Reading an antibody interface with subtilisin inhibitor 1

The target is subtilisin inhibitor 1 from the plant subfamily Solanoideae, or possibly one domain of it. The site is mostly loops, with a short stretch of strand.

Target sequence: MESEKCQCSQYQQYKYNEKSPKTWPELVGLLGDEAAKVIQAEIPNLQIIQIIHPPWALTQDLRDSRVRILVDRFNRVSMPPSIG

The starting antibody Fv: VH: QVQLVQSGAEVKKPGASVKVSCKAFGYTFIKYEIHWVRQAPGQGLEWVGWIETRIGYANYAQKFQGRVTMTRDTSISTAYMELSRLRSDDTAVYYCARKGKDSTWLAIWGQGTMVTVSS VL: DIQMTQSPSSVSASVGDRVTIACRASESIDKYLNWYQQRPGKAPQLLIYAASNLQSGVPSRFSGSGSGTDFTLTINSLQPEDFATYYCQQQFDVTLTFGGGTKLEIK

Modelled complex:
Amino acid sequence: MESEKCQCSQYQQYKYNEKSPKTWPELVGLLGDEAAKVIQAEIPNLQIIQIIHPPWALTQDLRDSRVRILVDRFNRVSMPPSIG
Amino acid sequence: QVQLVQSGAEVKKPGASVKVSCKAFGYTFIKYEIHWVRQAPGQGLEWVGWIETRIGYANYAQKFQGRVTMTRDTSISTAYMELSRLRSDDTAVYYCARKGKDSTWLAIWGQGTMVTVSS
Amino acid sequence: DIQMTQSPSSVSASVGDRVTIACRASESIDKYLNWYQQRPGKAPQLLIYAASNLQSGVPSRFSGSGSGTDFTLTINSLQPEDFATYYCQQQFDVTLTFGGGTKLEIK
Repeated sequence: MESEKCQCSQYQQYKYNEKSPKTWPELVGLLGDEAAKVIQAEIPNLQIIQIIHPPWALTQDLRDSRVRILVDRFNRVSMPPSIG
Repeated sequence: QVQLVQSGAEVKKPGASVKVSCKAFGYTFIKYEIHWVRQAPGQGLEWVGWIETRIGYANYAQKFQGRVTMTRDTSISTAYMELSRLRSDDTAVYYCARKGKDSTWLAIWGQGTMVTVSS
Repeated sequence: DIQMTQSPSSVSASVGDRVTIACRASESIDKYLNWYQQRPGKAPQLLIYAASNLQSGVPSRFSGSGSGTDFTLTINSLQPEDFATYYCQQQFDVTLTFGGGTKLEIK
């Protein structure tokens, strides 16, 4: 494929991450620590993995090197983790 | 300023569906979740569910599981709640609401949408 | 879901009275309980967050207390503008639940 498509794919992927970020829907229901291990193994250089317990009082910033794993009161992943 | 503006009143027959919209103004839509709360005439507040607006994942109160669908369109900063197989006890004002900045309480409320289900 | 039970469902009181409204959770919610006031025809407005913290602009005659499963809202000197319905709401779980409400009528 042409180098322009590679560049377009890179820009589309960057834009995609802001509005349609990488998610892990398959991890819903796992314990927070189990989910964190899966994510870390898939992205070894990920800078920040946080397990967030209720109440979820999250900062409204978005970061391309962070995953916040939102767990319920039973420490089970409550929604798909995502990069952001 | 920050506000949520909802679609107009609806009259439906039992068995139909209704889709209520909630358009956000004055803030970055994908940074805040949208909650839906209803209130039947003369009755209390009842939480229906919420949608995480960036990835579009929704959580519903168990009572509504299987009948409610929450979606959003980030390009127009709008959340939607669709309730199907309507019955007369679904008659209520439906609110969308957003949490306050760095808070856990519902601080910003839409004006409400009256949905009337009558045979 | 965590069930929230309010009592009484309604109360009639005079200006100057002390009114206490109770809210009970079906399981411990620590201090993660909010109180809202709803005037007729209006959306609810926050009064108290985290059981006992007054929201900015709320008169000091309002106070909240409790933790675990049992919570109270107290209006120490009832004013005419306090005619409204009051709701507790837990924020401990990922799902939210409200109490059934307490309608306060001013005699």

All structures and effects on binding here are computed, and none has been tested experimentally. Numbering runs sequentially along each chain. Antibody residues are marked heavy or light, and unmarked residues belong to the target. Each mutant is made from, and compared with, the best design so far, the incumbent.

Heavy Lys31, in CDR-H1, rests against the target's Gln60. Is heavy K31Y favourable or unfavourable for binding?

Favourable, by prediction, so this mutant becomes the incumbent. Tyrosine keeps Gln60 and also reaches Leu62, probably because a broad ring covers nonpolar surface better than a flexible, charged chain.

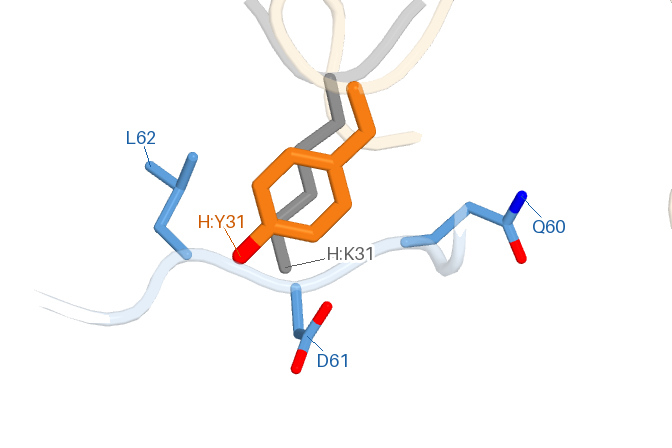
Heavy K31Y beside Gln60, Asp61 and Leu62, with the old side chain gray, the new one orange and target residues blue. Here and below, any dashes link polar atoms that lie close in one sampled model; the text goes by what most predictions agree on, which may be fewer bonds.

Heavy Tyr31 now touches Gln60 and Leu62. Does heavy Y31H disrupt association?

Yes, modelled association weakens. Histidine touches Gln60 and hydrogen bonds to its backbone, but loses Leu62. The new bond apparently cannot repay that loss.

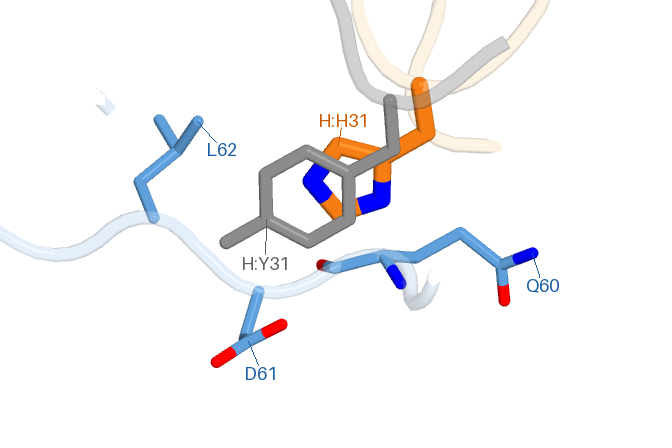
Heavy Y31H with Gln60, Asp61 and Leu62.

Would heavy Y31A, which trims the ring lying on Gln60 and Leu62 to a methyl group, give the target a stronger partner?

No, a weaker one is predicted. Alanine retains only Gln60. Heavy Thr104 gains a contact with Pro55 while light Gln91 loses one, but the missing ring is the simplest explanation.

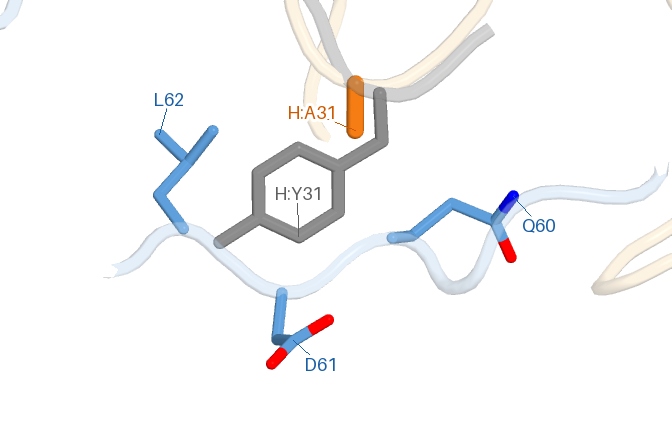
Heavy Y31A near Gln60, Asp61 and Leu62.

Heavy Y31Q exchanges that same ring on Gln60 and Leu62 for a flexible amide. Does it damage the interface?

Yes, binding is expected to suffer. Like histidine, glutamine touches Gln60 and bonds to its backbone but misses Leu62, again suggesting that the leucine matters. Elsewhere, heavy Thr104 meets Ala57 and light Gln91 leaves Pro55.

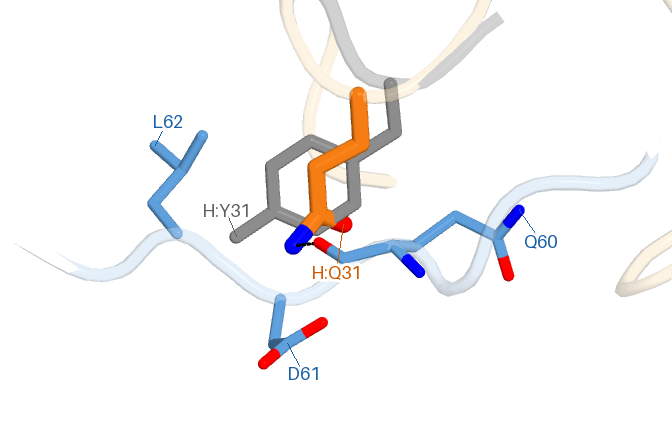
Heavy Y31Q beside Gln60, Asp61 and Leu62.

Heavy Thr104, in CDR-H3, has no consistent target contact in the incumbent. Is heavy T104P favourable or unfavourable?

The prediction is favourable, and the mutation is kept. Proline sits against Pro55 and Ala57, and heavy Trp105 gains Pro55 as light Gln91 loses it. Proline restricts the backbone, so it may steady the loop against this nonpolar patch.

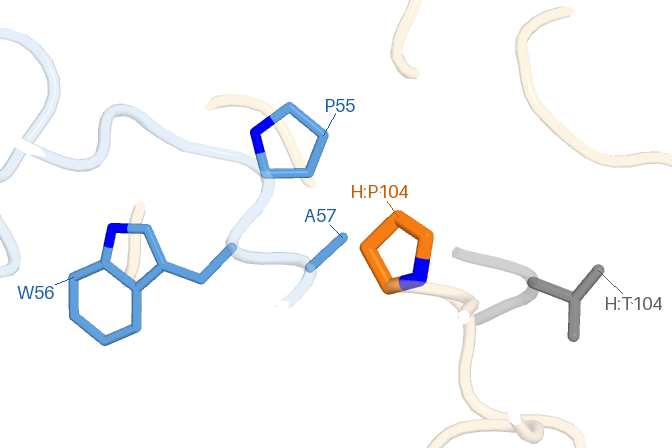
Heavy T104P with Pro55, Trp56 and Ala57, the old binder overlaid on the new pose.

Heavy Arg54, in CDR-H2, lies along Pro21 and Leu62 and hydrogen bonds to Ser82 and the backbone of Ile83. Does heavy R54Y disrupt association?

Yes, and the predicted loss is large. Tyrosine still touches Pro21 and Leu62, but both hydrogen bonds vanish and the antibody shifts on the target. A rigid ring with one hydroxyl probably cannot stand in for arginine's several donors.

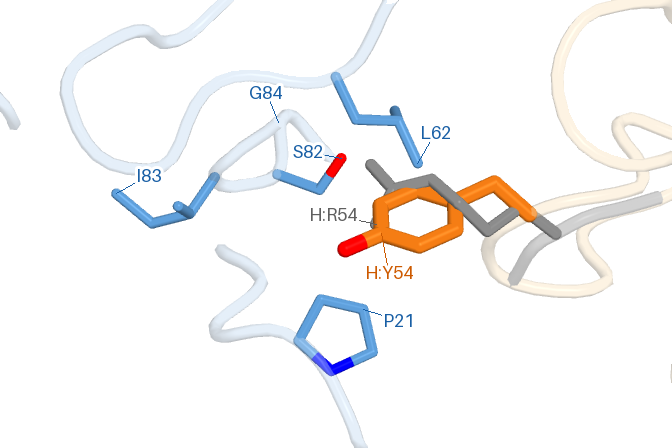
Heavy R54Y among Pro21, Leu62, Ser82, Ile83 and Gly84.

Heavy Tyr32, in CDR-H1, leans on Gln60. Does heavy Y32K make a stronger partner than the incumbent?

No, a roughly equivalent one in the model, so tyrosine stays. Lysine only grazes Gln60, while the backbone of heavy Lys101 gains a hydrogen bond to it. The two changes may cancel.

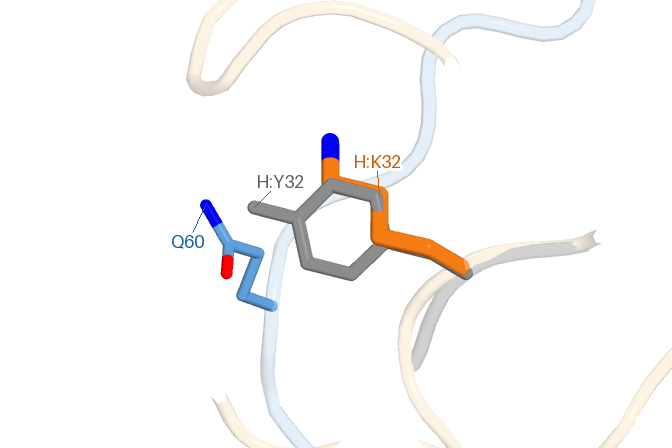
Heavy Y32K beside Gln60, the old binder overlaid on the new pose.

Return to heavy Tyr31, against Gln60 and Leu62. Would heavy Y31N damage the interface?

Yes, predicted binding suffers. Asparagine touches Gln60 alone and seems too short and polar to cover Leu62.

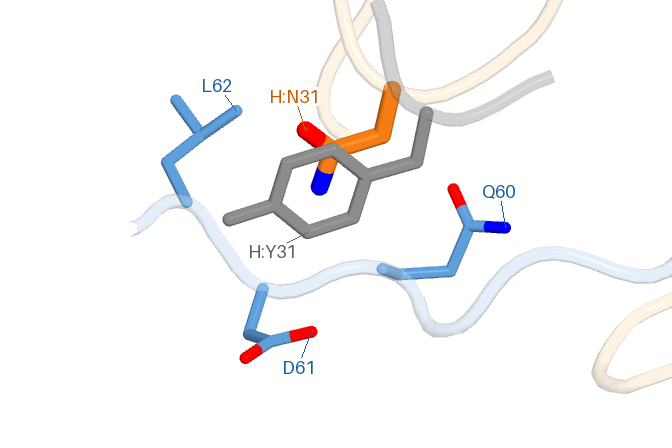
Heavy Y31N with Gln60, Asp61 and Leu62.

Heavy Glu52, in CDR-H2, is a charged residue touching the nonpolar Met79. Is heavy E52V favourable or unfavourable?

Unfavourable, as computed. Valine still touches Met79, but heavy Ile55 no longer does. Glutamate may help position the loop in a way that a short, branched side chain cannot.

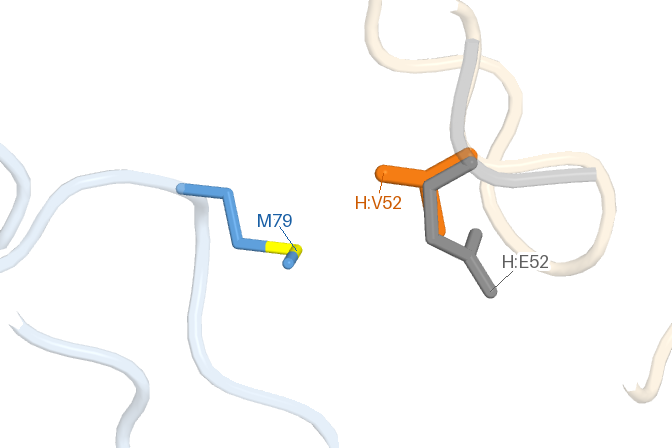
Heavy E52V beside Met79.

In the same loop, heavy Ile55 contacts Thr23, Met79 and Pro80. Does heavy I55L disrupt association?

No, modelled association is about the same, and the incumbent stands. Leucine trades those neighbours for Pro21. The contacts do not explain why this costs so little.

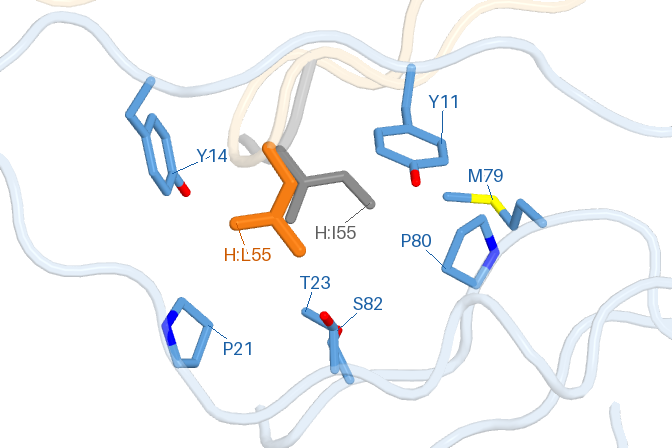
Heavy I55L with nearby residues including Pro21, Thr23, Met79 and Pro80.

Heavy Arg54 spans Pro21 and Leu62 while bonding to Ser82 and the Ile83 backbone. Would heavy R54N give the target a stronger partner?

No, the model makes it a weaker one. Asparagine keeps Leu62 and hydrogen bonds to Tyr16, while heavy Ile30 picks up Leu62 and heavy Ile55 picks up Pro21. As with tyrosine, the bonds to Ser82 and Ile83 are gone, which probably outweighs these gains.

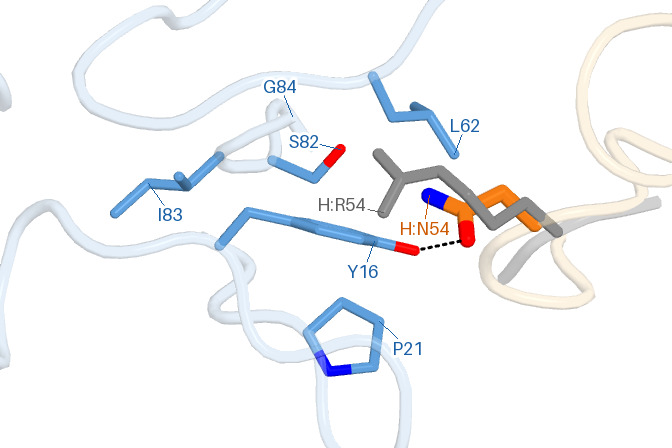
Heavy R54N among Tyr16, Pro21, Leu62, Ser82, Ile83 and Gly84.

Heavy Glu33, in CDR-H1, just brushes Trp56. Does heavy E33F damage the interface?

No, binding is expected to benefit, and this mutant becomes the incumbent. Phenylalanine nestles against Trp56, Leu70 and Met79, and heavy Ile55 gains Pro21. Heavy Lys99 loses a hydrogen bond to the Trp56 backbone, but replacing a charge with a ring beside this hydrophobic cluster appears worth the price.

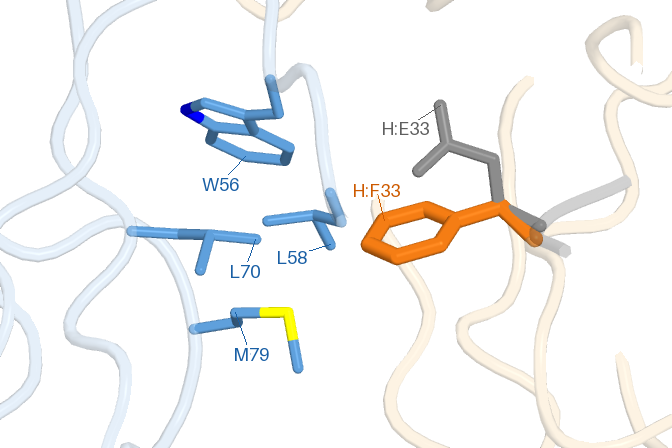
Heavy E33F with Trp56, Leu58, Leu70 and Met79.

Heavy Tyr57, in CDR-H2, lies over Met79 and Pro80. Is heavy Y57I favourable or unfavourable?

It is predicted to be unfavourable. Isoleucine keeps both contacts, yet heavy Phe33 loses Leu70, and heavy Ile55 loses Met79 and Pro80. The tyrosine ring may support the fit of the surrounding side chains.

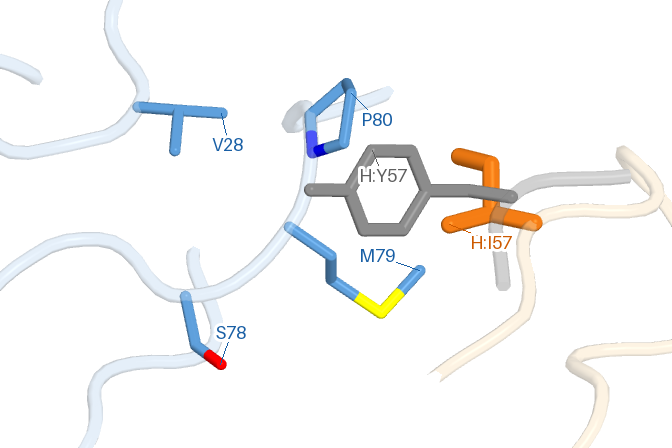
Heavy Y57I near Val28, Ser78, Met79 and Pro80.

Heavy Y32F removes the hydroxyl from a tyrosine resting on Gln60. Does that disrupt association?

No, computed association hardly changes, and the mutation is not adopted. Phenylalanine still touches Gln60, so the hydroxyl seems dispensable.

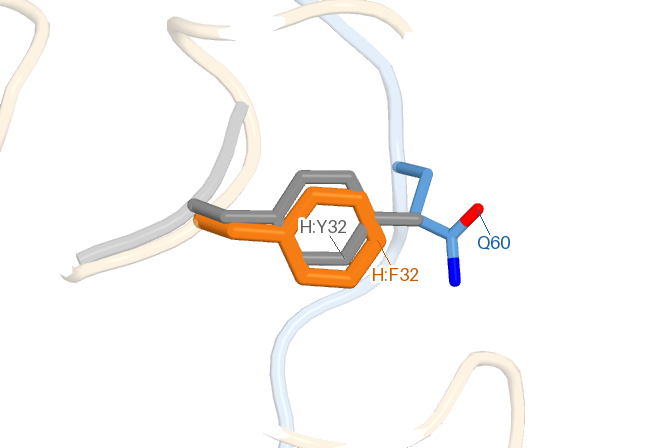
Heavy Y32F beside Gln60.

With heavy Phe33 now in place, heavy Glu52 still touches Met79. Does heavy E52V make a stronger partner in this setting?

No, a weaker one is predicted again. Valine keeps Met79 while heavy Ile55 loses it, which fits the idea that glutamate helps arrange the loop.

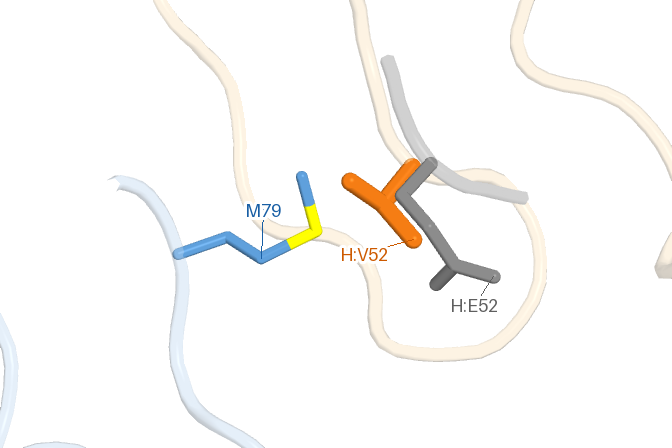
Heavy E52V with Met79.

The best design carries heavy K31Y, E33F and T104P. It is predicted to bind far better than the start, and its interface is modelled with confidence.

Its sequence: VH: QVQLVQSGAEVKKPGASVKVSCKAFGYTFIYYFIHWVRQAPGQGLEWVGWIETRIGYANYAQKFQGRVTMTRDTSISTAYMELSRLRSDDTAVYYCARKGKDSPWLAIWGQGTMVTVSS VL: DIQMTQSPSSVSASVGDRVTIACRASESIDKYLNWYQQRPGKAPQLLIYAASNLQSGVPSRFSGSGSGTDFTLTINSLQPEDFATYYCQQQFDVTLTFGGGTKLEIK

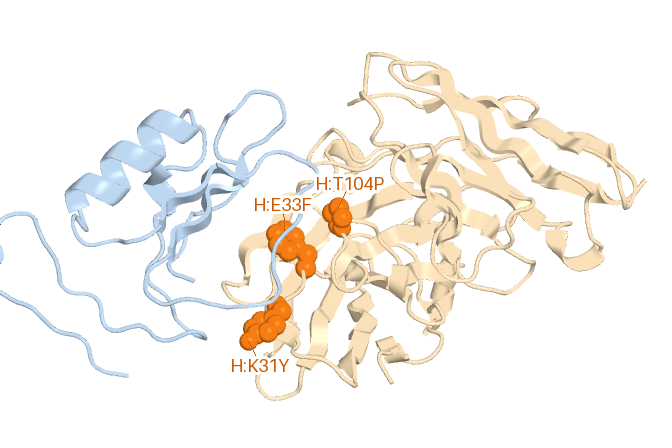
The final complex, with the target pale blue, the antibody pale orange and the side chains of heavy K31Y, E33F and T104P as orange spheres.

What, then, does this target want? The predictions favour rings on its nonpolar patches: tyrosine at heavy 31 reaching across Gln60 and Asp61 to Leu62, phenylalanine at heavy 33 against Trp56, Leu70 and Met79, and proline at heavy 104 on Pro55 and Ala57. They also favour keeping arginine at heavy 54, which in the final model bonds to Ser82 and the backbones of Glu18 and Ile83, along with glutamate at heavy 52 and tyrosine at heavy 57 around Met79.

Heavy Trp50 covers Trp56 and Met79, and light Glu27 and light Asp93 form salt bridges with Arg73, though no mutant tests their worth. Heavy 32 tolerates lysine or phenylalanine, and heavy 55 tolerates leucine. The predictions argue against smaller residues at heavy 31, even those offering a hydrogen bond, against giving up the arginine's bonds at heavy 54, and against branched replacements at heavy 52 and 57 that keep their own contacts while their neighbours lose theirs.